Side-chain swaps in a nanobody against a DUF192 domain-containing protein

The target is a DUF192 domain-containing protein from a candidate division Zixibacteria bacterium.

Target sequence: MSEKDKLENNTDEPALLAVNVSKEKTVLAQRVEWAGTSAGRRHGLLGRSELDPEEGMYLAPCQWIHTFWMKFPIDVLFLAKNGRVMAIHHSLRPFRLSRPVLRAQGVLELAAGRARATNTEIGDIVEFWEERVR

Starting nanobody, numbered sequentially rather than by an antibody scheme: EVQLQASGGGLVQPGGSLRLSCAASGITIEDYPMSWYRQAPGKQREVVATISINGNTYYQDSVEGRFTISRDMAKNTVYLQMNSLKPEDTAVYFCNAKNILEGFDNYWGQGTQVTVSS

Predicted starting complex, target first:
């Protein structure tokens, strides 16, 4: 029996690591919040004054973003269905609208500078790992 | 409708082997990270092994080297080969498809009992 509906009303989802498997499993973020519901997406990075280097937000489905309500810059990675990085916006400042990336499945938001610090490039594969497996 | 049918459980002596199967319908397993979870009596359900969309595998420390997750795309089926079984591996095993990259799907199969006892 399918339990697909449980995701829409869940309390706490487990924290996820975002890992660049193309760069020797370099950790992009240790605590990725998963914006799987409309409520989660509305509560994303709004109201924050910063994003720790260990934090991230994954929004899906998502092919474009804007930062009109953001208070700080972020790195933005557009990911394909299999985690391939299709586009990167480094230090995207508040009050901006991204170009759509039509083949993207979702967007990983990271602290500004994280993609450069981890040598993350277009074409790299990003995976999300649950803690307790490696 | 999505269905994940887990099978292959049973009673086995310590040191023995079992192979669990999870036949999927309603989804294509290539599009989903597939995992095996287990739940022992009185304990929380825990992830044991995962195979990513890209074919990468990762394991809980306690089973690494003993368990192998694999998949057969032609049969739309995921396997868990369990070798060198120990009494602490006794649990109900569940397969799971959870795609956090697309649509936030989370599907569970019915469990299959594995009992490791002399």
């Amino acid at each position: 029996m399918s339990e697909k509906d449980k995701l829409e009303n869940n309390t706490d989802e487990p924290a996820l690591l975002a890992v660049n498997v193309s760069k020797e499993k370099t950790v992009l973020a240790q605590r990725v919040e998963w914006a799987g519901t409309s409520a989660g997406r509305r509560h994303g990075l709004l109201g924050r004054s910063e994003l720790d280097p260990e934090e991230g937000m994954y929004l899906a489905p998502c092919q474009w973003i804007h930062t009109f309500w953001m208070k700080f810059p972020i790195d933005v990675l557009f990911l394909a269905k299999n985690g391939r990085v299709m586009a990167i916006h480094h230090s995207l400042r508040p009050f901006r609208l991204s170009r759509p990336v039509l083949r993207a499945q979702g967007v990983l938001e990271l602290a500004a500078g994280r993609a450069r610090a981890t040598n993350t490039e277009i074409g790299d594969i990003v995976e999300f790992w649950e803690e307790r497996v490696r | 409708e999505v269905q994940l049918q887990a099978s292959g459980g049973g009673l086995v002596q310590p040191g023995g082997s079992l192979r669990l199967s999870c036949a999927a319908s309603g989804i294509t397993i290539e599009d989903y990270p597939m995992s095996w979870y287990r739940q022992a009596p009185g304990k929380q359900r825990e992830v044991v092994a995962t195979i990513s969309i890209n074919g990468n595998t990762y394991y809980q420390d306690s089973v690494e080297g003993r368990f192998t997750i694999s998949r057969d795309m032609a049969k739309n089926t995921v396997y868990l080969q369990m070798n060198s079984l120990k009494p602490e591996d006794t649990a109900v095993y569940f397969c799971n498809a959870k795609n956090i990259l697309e649509g936030f799907d989370n599907y569970w199969g019915q469990g299959t009992q594995v009992t490791v006892s002399s």

All structures and binding outcomes here are computed predictions, and none has been measured in an experiment.

Mutant 1. I100M, in the nanobody's CDR3, is expected to help. The isoleucine lies against target L16, W34 and F128, with its backbone hydrogen-bonded to W34. Methionine keeps W34 and F128 and reaches target Y58, giving up L16 and the hydrogen bond. Nearby, binder E102 meets target P61 and binder G103 forms a backbone hydrogen bond with target G36, while framework Q44 bonds to target D12. A flexible, unbranched hydrophobic chain may settle more easily among these aromatic rings. This mutant becomes the incumbent, the design that new swaps are made on and compared with.

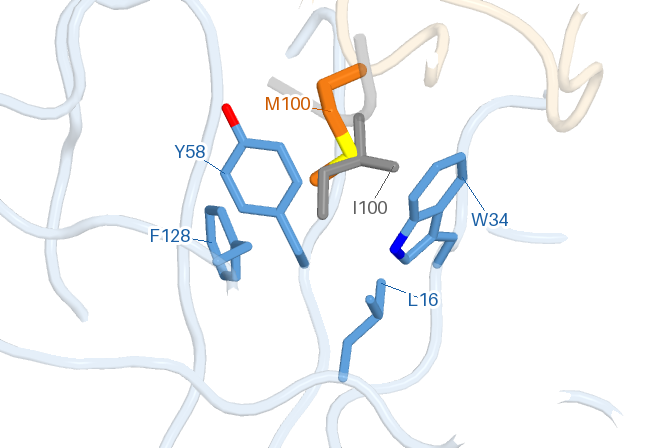
I100M beside target L16, W34, Y58 and F128, with the old side chain gray, the new one orange and target residues blue. In every panel, a dashed line is a polar contact in that particular model; some don't hold up in repeat predictions, and the text doesn't count them.

Mutant 2. I53T, in CDR2, is expected to hurt badly. The isoleucine rests against N82 in a target loop, and with threonine the model finds no reliable placement for the nanobody. Threonine keeps the branched shape but is smaller and polar, so nonpolar bulk may be what this spot needs. The incumbent keeps I53.

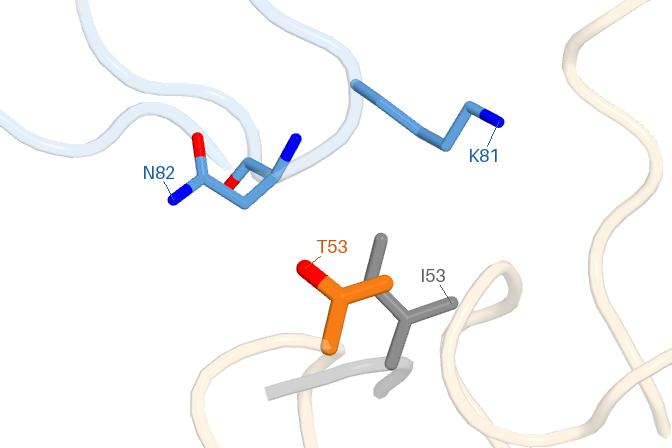
I53T with target K81 and N82.

Mutant 3. Y59I in CDR2, together with N99D in CDR3, is expected to hurt. Binder Y59 makes a backbone-to-backbone hydrogen bond with target R134, whereas isoleucine only grazes V133 and R134. Binder N99 brushes target W34, and aspartate finds no lasting partner. The nanobody repositions: its V47 gains target R132 and its M100 bonds to W34, but its K98 leaves W34 and its L101 loses target K81 and Q105. Either the lost backbone pairing or the new charge could be responsible, and both swaps are dropped.

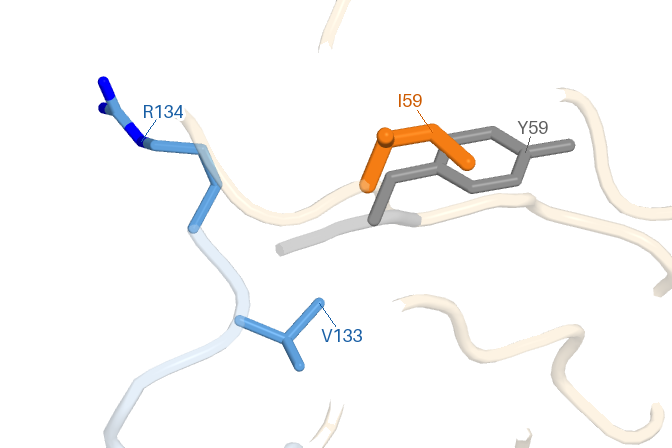
Y59I with target V133 and R134.

Mutant 4. Pairing P33S in CDR1 with Y58A in CDR2 is expected to help. Neither proline nor serine at binder position 33 holds a contact with the target. At binder position 58, alanine touches target W129, V133 and R134 just as the much larger tyrosine does. The binding geometry adjusts, bringing binder M100 against target L16 and binder L101 against target Y58, with a backbone hydrogen bond. Binder D31 loses its salt bridge to target K81, and binder K98 leaves target W34. A smaller side chain may let the surfaces seat better, though removing a proline could also matter. Both swaps enter the incumbent.

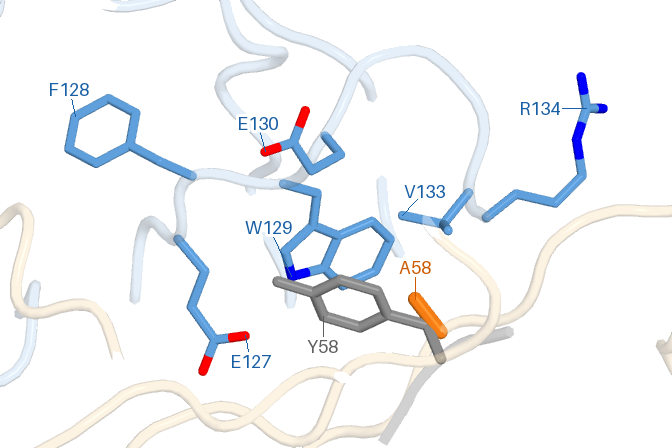
Y58A with target E127, F128, W129, E130, V133 and R134.

Mutant 5. With T57M in CDR2, predicted binding stays about the same. The residue hydrogen-bonds to target K25 through its backbone, which methionine can do as well as threonine. The side chain appears to contribute little, and the incumbent stands.

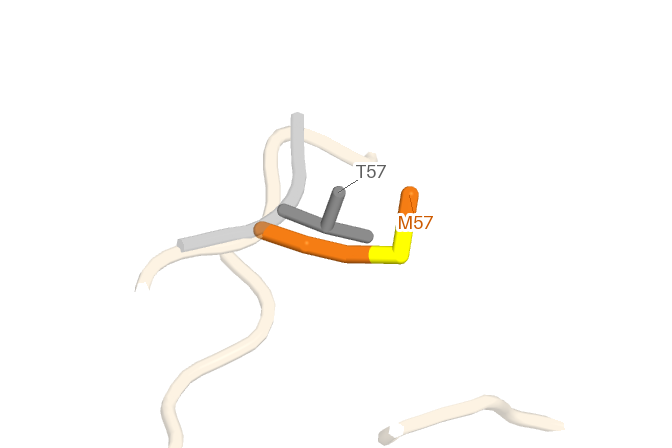
T57M, with no target residue near enough to be drawn.

Mutant 6. A58F in CDR2 and K98Y in CDR3 are together expected to hurt severely. No trustworthy complex emerges, so the new contacts are unknown. In the incumbent, A58 sits against target W129, V133 and R134, and K98 forms a salt bridge with target E130. Tyrosine cannot supply that positive charge, and phenylalanine restores bulk at 58. Since earlier designs dock with an aromatic ring at 58, the lost charge is a reasonable suspect, but it is not tested alone. Neither swap is kept.

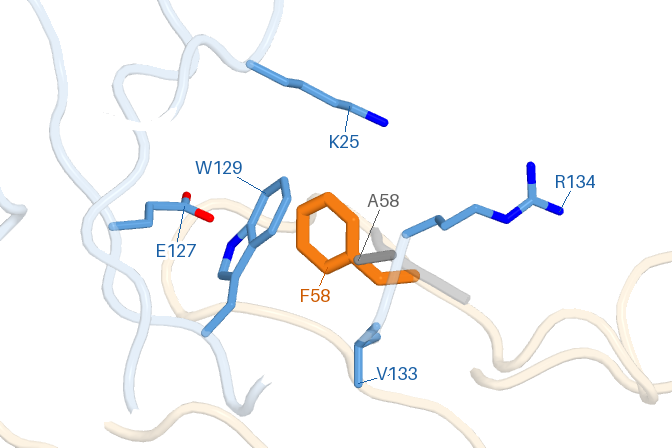
A58F with target K25, E127, W129, V133 and R134.

Mutant 7. The combination of A58V in CDR2 and E102I in CDR3 is expected to hurt. Valine keeps target W129 but trades V133 and R134 for R132. Isoleucine still touches target K81 and Q105 and adds a backbone hydrogen bond to Q105, but cannot make the glutamate's salt bridge to K81. As the nanobody moves, its V47 loses target E130 and V133, and its Y59 loses the backbone bond to R134. This suggests a loosened hold on the target's C-terminal tail, although the two swaps cannot be separated. The incumbent is unchanged.

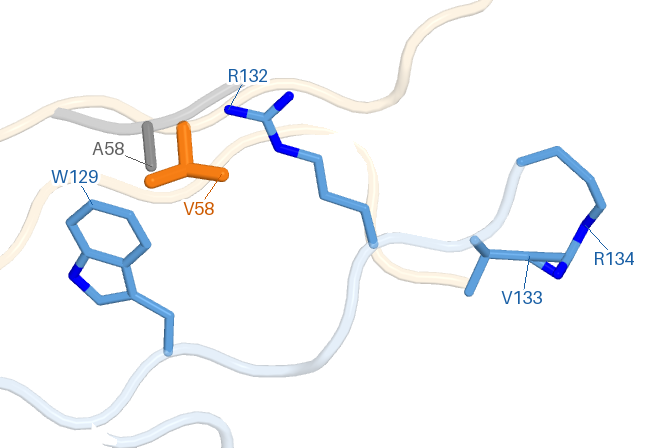
A58V with target W129, R132, V133 and R134.

Mutant 8. F104G, in CDR3, is expected to make little difference. The phenylalanine spreads over target W34, A35, G36, Y58 and A60. Glycine gives up that whole patch and instead pairs its backbone with that of target L7, while binder L101 loses a backbone hydrogen bond to target Q105. Either the new bond compensates or the ring adds less than its contacts suggest. The incumbent retains F104.

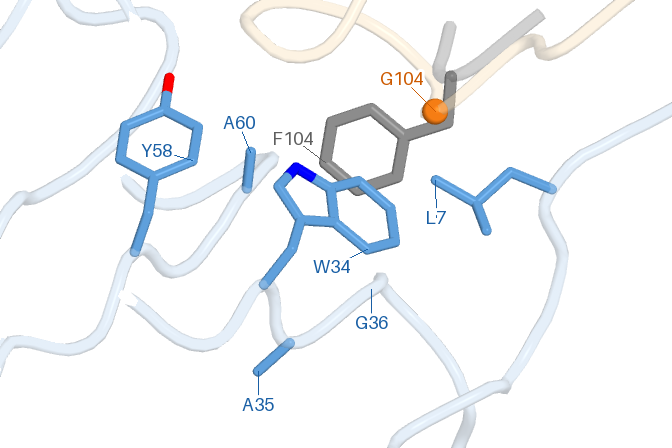
F104G with target L7, W34, A35, G36, Y58 and A60.

Mutant 9. Predicted binding holds level with Y59H, in CDR2. Histidine preserves the main-chain hydrogen bond to target R134, and the only loss is between binder F104 and target G36. That bond survives here and is missing in the poorer mutants 3 and 7, which hints that it matters more than the tyrosine itself. The swap is not adopted.

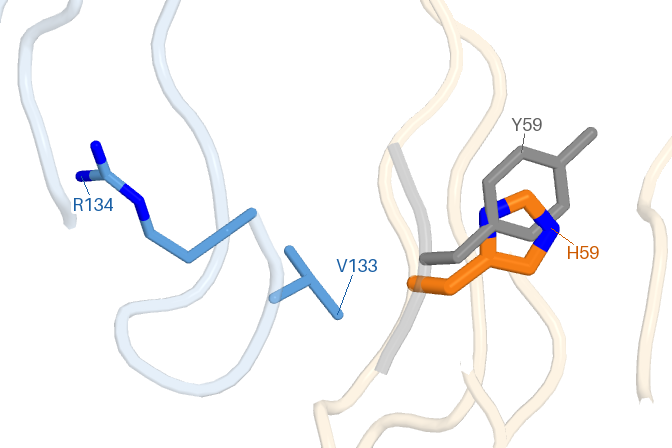
Y59H with target V133 and R134.

Mutant 10. F104V, in CDR3, is expected neither to help nor to hurt. Valine leaves the ring's patch around target W34 and Y58 and leans on target L7, and binder L101 again loses its bond to target Q105. With glycine and valine both tolerated, a large side chain seems unnecessary here. The incumbent carries on.

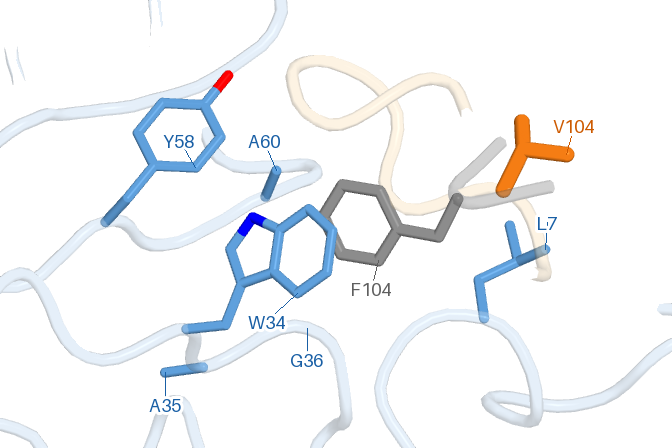
F104V with target L7, W34, A35, G36, Y58 and A60.

Mutant 11. S52G, in CDR2, is expected to hurt a great deal. The serine hydrogen-bonds to E127 on a target strand, while glycine has no hydroxyl to offer and hardly reaches it. Framework D61 also loses its salt bridge to target R134. Binder S52, N54 and N56 all bond to the E127 side chain in the incumbent, and the serine may help hold this cluster in place. S52 stays.

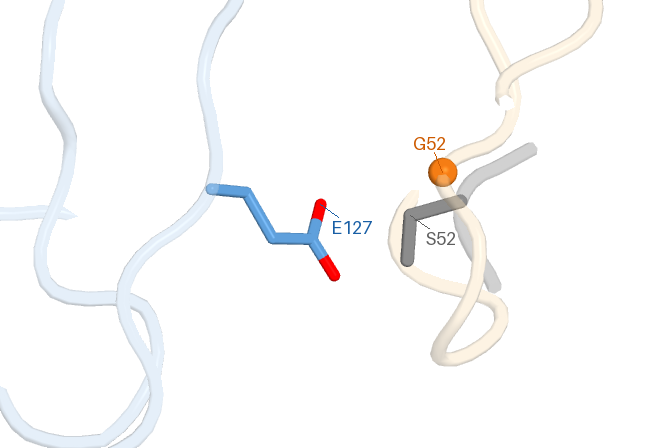
S52G with target E127.

Mutant 12. No real change in binding is predicted for T57E, in CDR2. The threonine's backbone bond to target K25 disappears, as does the bond from binder L101 to target Q105. Glutamate only skims target K25 and R134 and forms a salt bridge with neither, a reminder that nearby opposite charges need not pair. Position 57 looks permissive, and the incumbent keeps threonine.

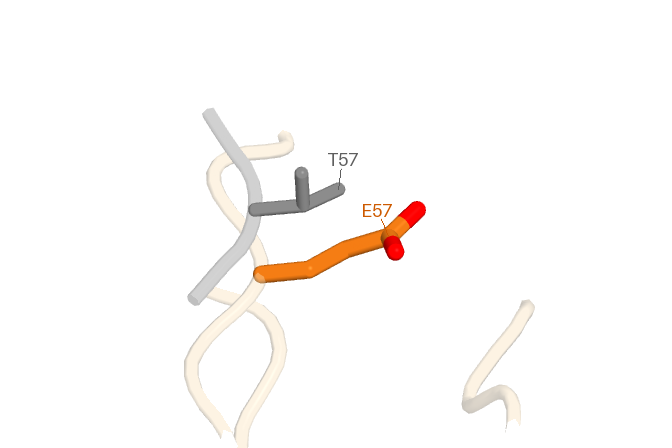
T57E, with no target residue within drawing range.

Mutant 13. N54S, in CDR2, is expected to hurt sharply. The asparagine links the backbone of target N82 to the side chain of target E127 by hydrogen bonds. Serine bonds to E127 through its backbone and side chain but lets go of N82. The nanobody settles differently, with its S52 and N56 moving against target W129. Binder N56 loses its bond to E127, binder A58 leaves W129, and binder Y59 no longer pairs with target R134. Serine is probably too short to span the gap, and the swap is discarded.

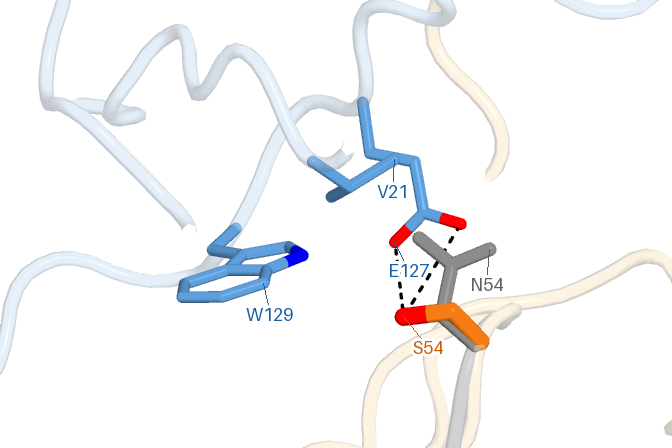
N54S with target V21, E127 and W129, the old binder being laid onto the new pose.

Mutant 14. E102T, in CDR3, leaves predicted binding much as it is. Threonine stays against target Q105 but loses the contact and salt bridge with target K81. Binder L101 also loses its bond to Q105, and binder F104 leaves target A60. The salt bridge thus appears dispensable, which points the suspicion in mutant 7 toward A58V or the isoleucine itself rather than the missing charge. The incumbent keeps E102.

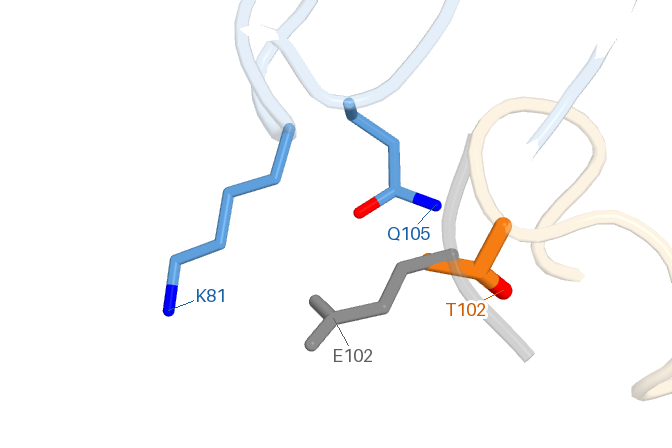
E102T with target K81 and Q105.

Mutant 15. N54E and Y59M, both in CDR2, are expected to hurt heavily. The model cannot place this nanobody with any assurance. Glutamate replaces a hydrogen-bond donor to target N82 and E127 with a negative charge that would plausibly repel E127. Methionine could in principle keep the backbone bond from binder position 59 to target R134, but its share of the outcome is unknown. Both swaps are set aside.

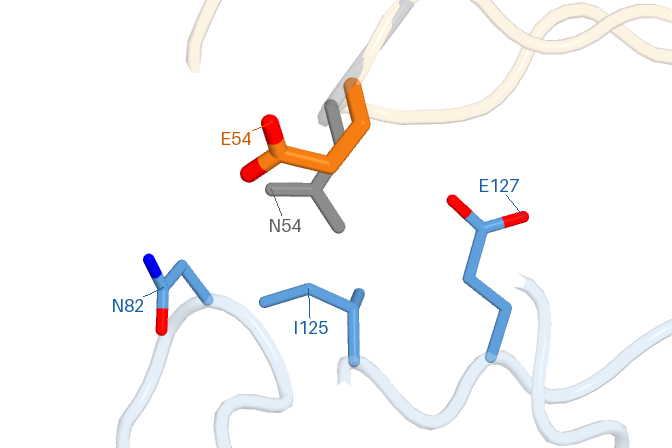
N54E with target N82, I125 and E127.

Mutant 16. N54H, in CDR2, is expected to be neutral. Histidine keeps the hydrogen bond to the backbone of target N82. It no longer bonds to target E127, but its ring lies against N82, I125 and E127. Taken with serine and glutamate, this suggests that position 54 needs a donor long enough to reach N82, while its own bond to E127 is replaceable. Asparagine remains in the incumbent.

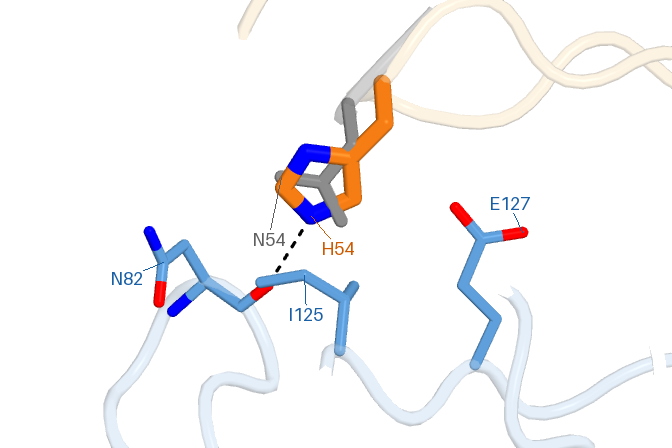
N54H with target N82, I125 and E127.

Mutant 17. D105G, in CDR3, is expected to help. Neither aspartate nor glycine makes a persistent contact with the target. Binder L101 loses its bond to target Q105 and binder F104 leaves target W34 and G36, so the contacts do not explain the gain. Removing a negative charge or freeing the loop's backbone might account for it. This mutant becomes the incumbent.

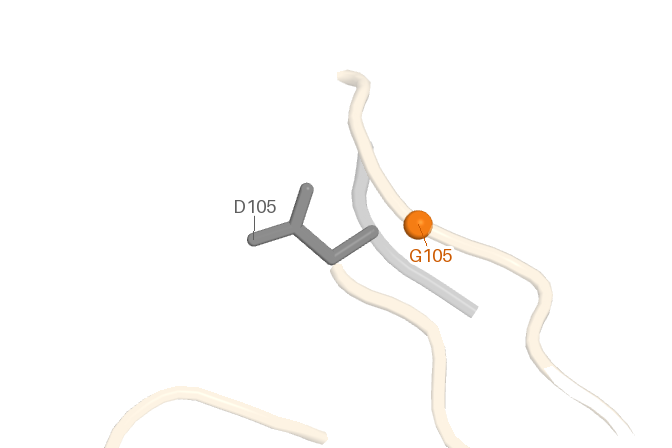
D105G, with no target residue close enough to show.

Mutant 18. Making S52M in CDR2 along with L101F in CDR3 is expected to hurt greatly, and no dependable docked structure results. Methionine removes the hydroxyl that bonds to target E127, as glycine does in mutant 11, and adds bulk. The leucine nestles among target K81, N82, G83 and F128, with a backbone hydrogen bond to target Y58, and phenylalanine may crowd that space. Losing the serine could be enough by itself, so the effect of L101F stays open. Neither swap is retained.

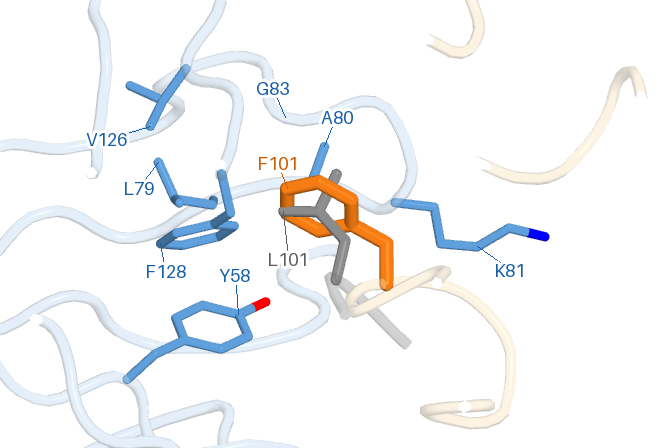
L101F with target Y58, L79, A80, K81, G83, V126 and F128.

The best design overall is mutant 17, which carries P33S, Y58A, I100M and D105G. It is predicted to bind far better than the starting nanobody, and its modelled interface is moderately confident.

Final sequence: EVQLQASGGGLVQPGGSLRLSCAASGITIEDYSMSWYRQAPGKQREVVATISINGNTAYQDSVEGRFTISRDMAKNTVYLQMNSLKPEDTAVYFCNAKNMLEGFGNYWGQGTQVTVSS

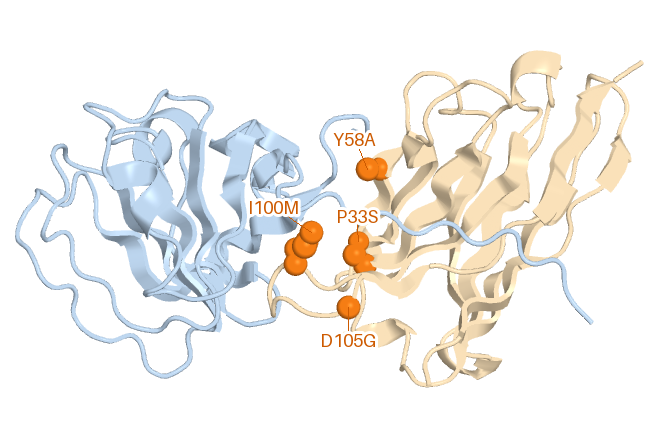
The whole final complex, with the target pale blue, the binder pale orange and the side chains that differ from the start as orange spheres.

Against this target, the predictions most clearly favor a precise CDR2 fit around target E127 and N82. That means serine at binder position 52, the nonpolar isoleucine at 53, and asparagine or histidine at 54 to reach the N82 backbone, with binder N56 also bonding to E127. They disfavor glycine at 52, threonine at 53, serine at 54 and probably any acid facing E127.

Along the target's C-terminal tail, the favored design has alanine at binder position 58, adopted together with S33, and a residue at 59 that preserves the backbone bond to R134, as tyrosine and histidine do. Binder K98 and Y37 engage target E130, binder V47 lies against E130 and V133, and binder D61 and E64 pair with R134. These contacts look worth keeping, though none of those five residues is swapped alone.

In CDR3, the predictions favor hydrophobic residues against target F128, with methionine preferred to isoleucine at 100 and leucine retained at 101, and they prefer glycine to aspartate at 105. Binder positions 57, 102 and 104 tolerate the single swaps tried without any predicted gain, so they appear less important than the CDR2 cluster.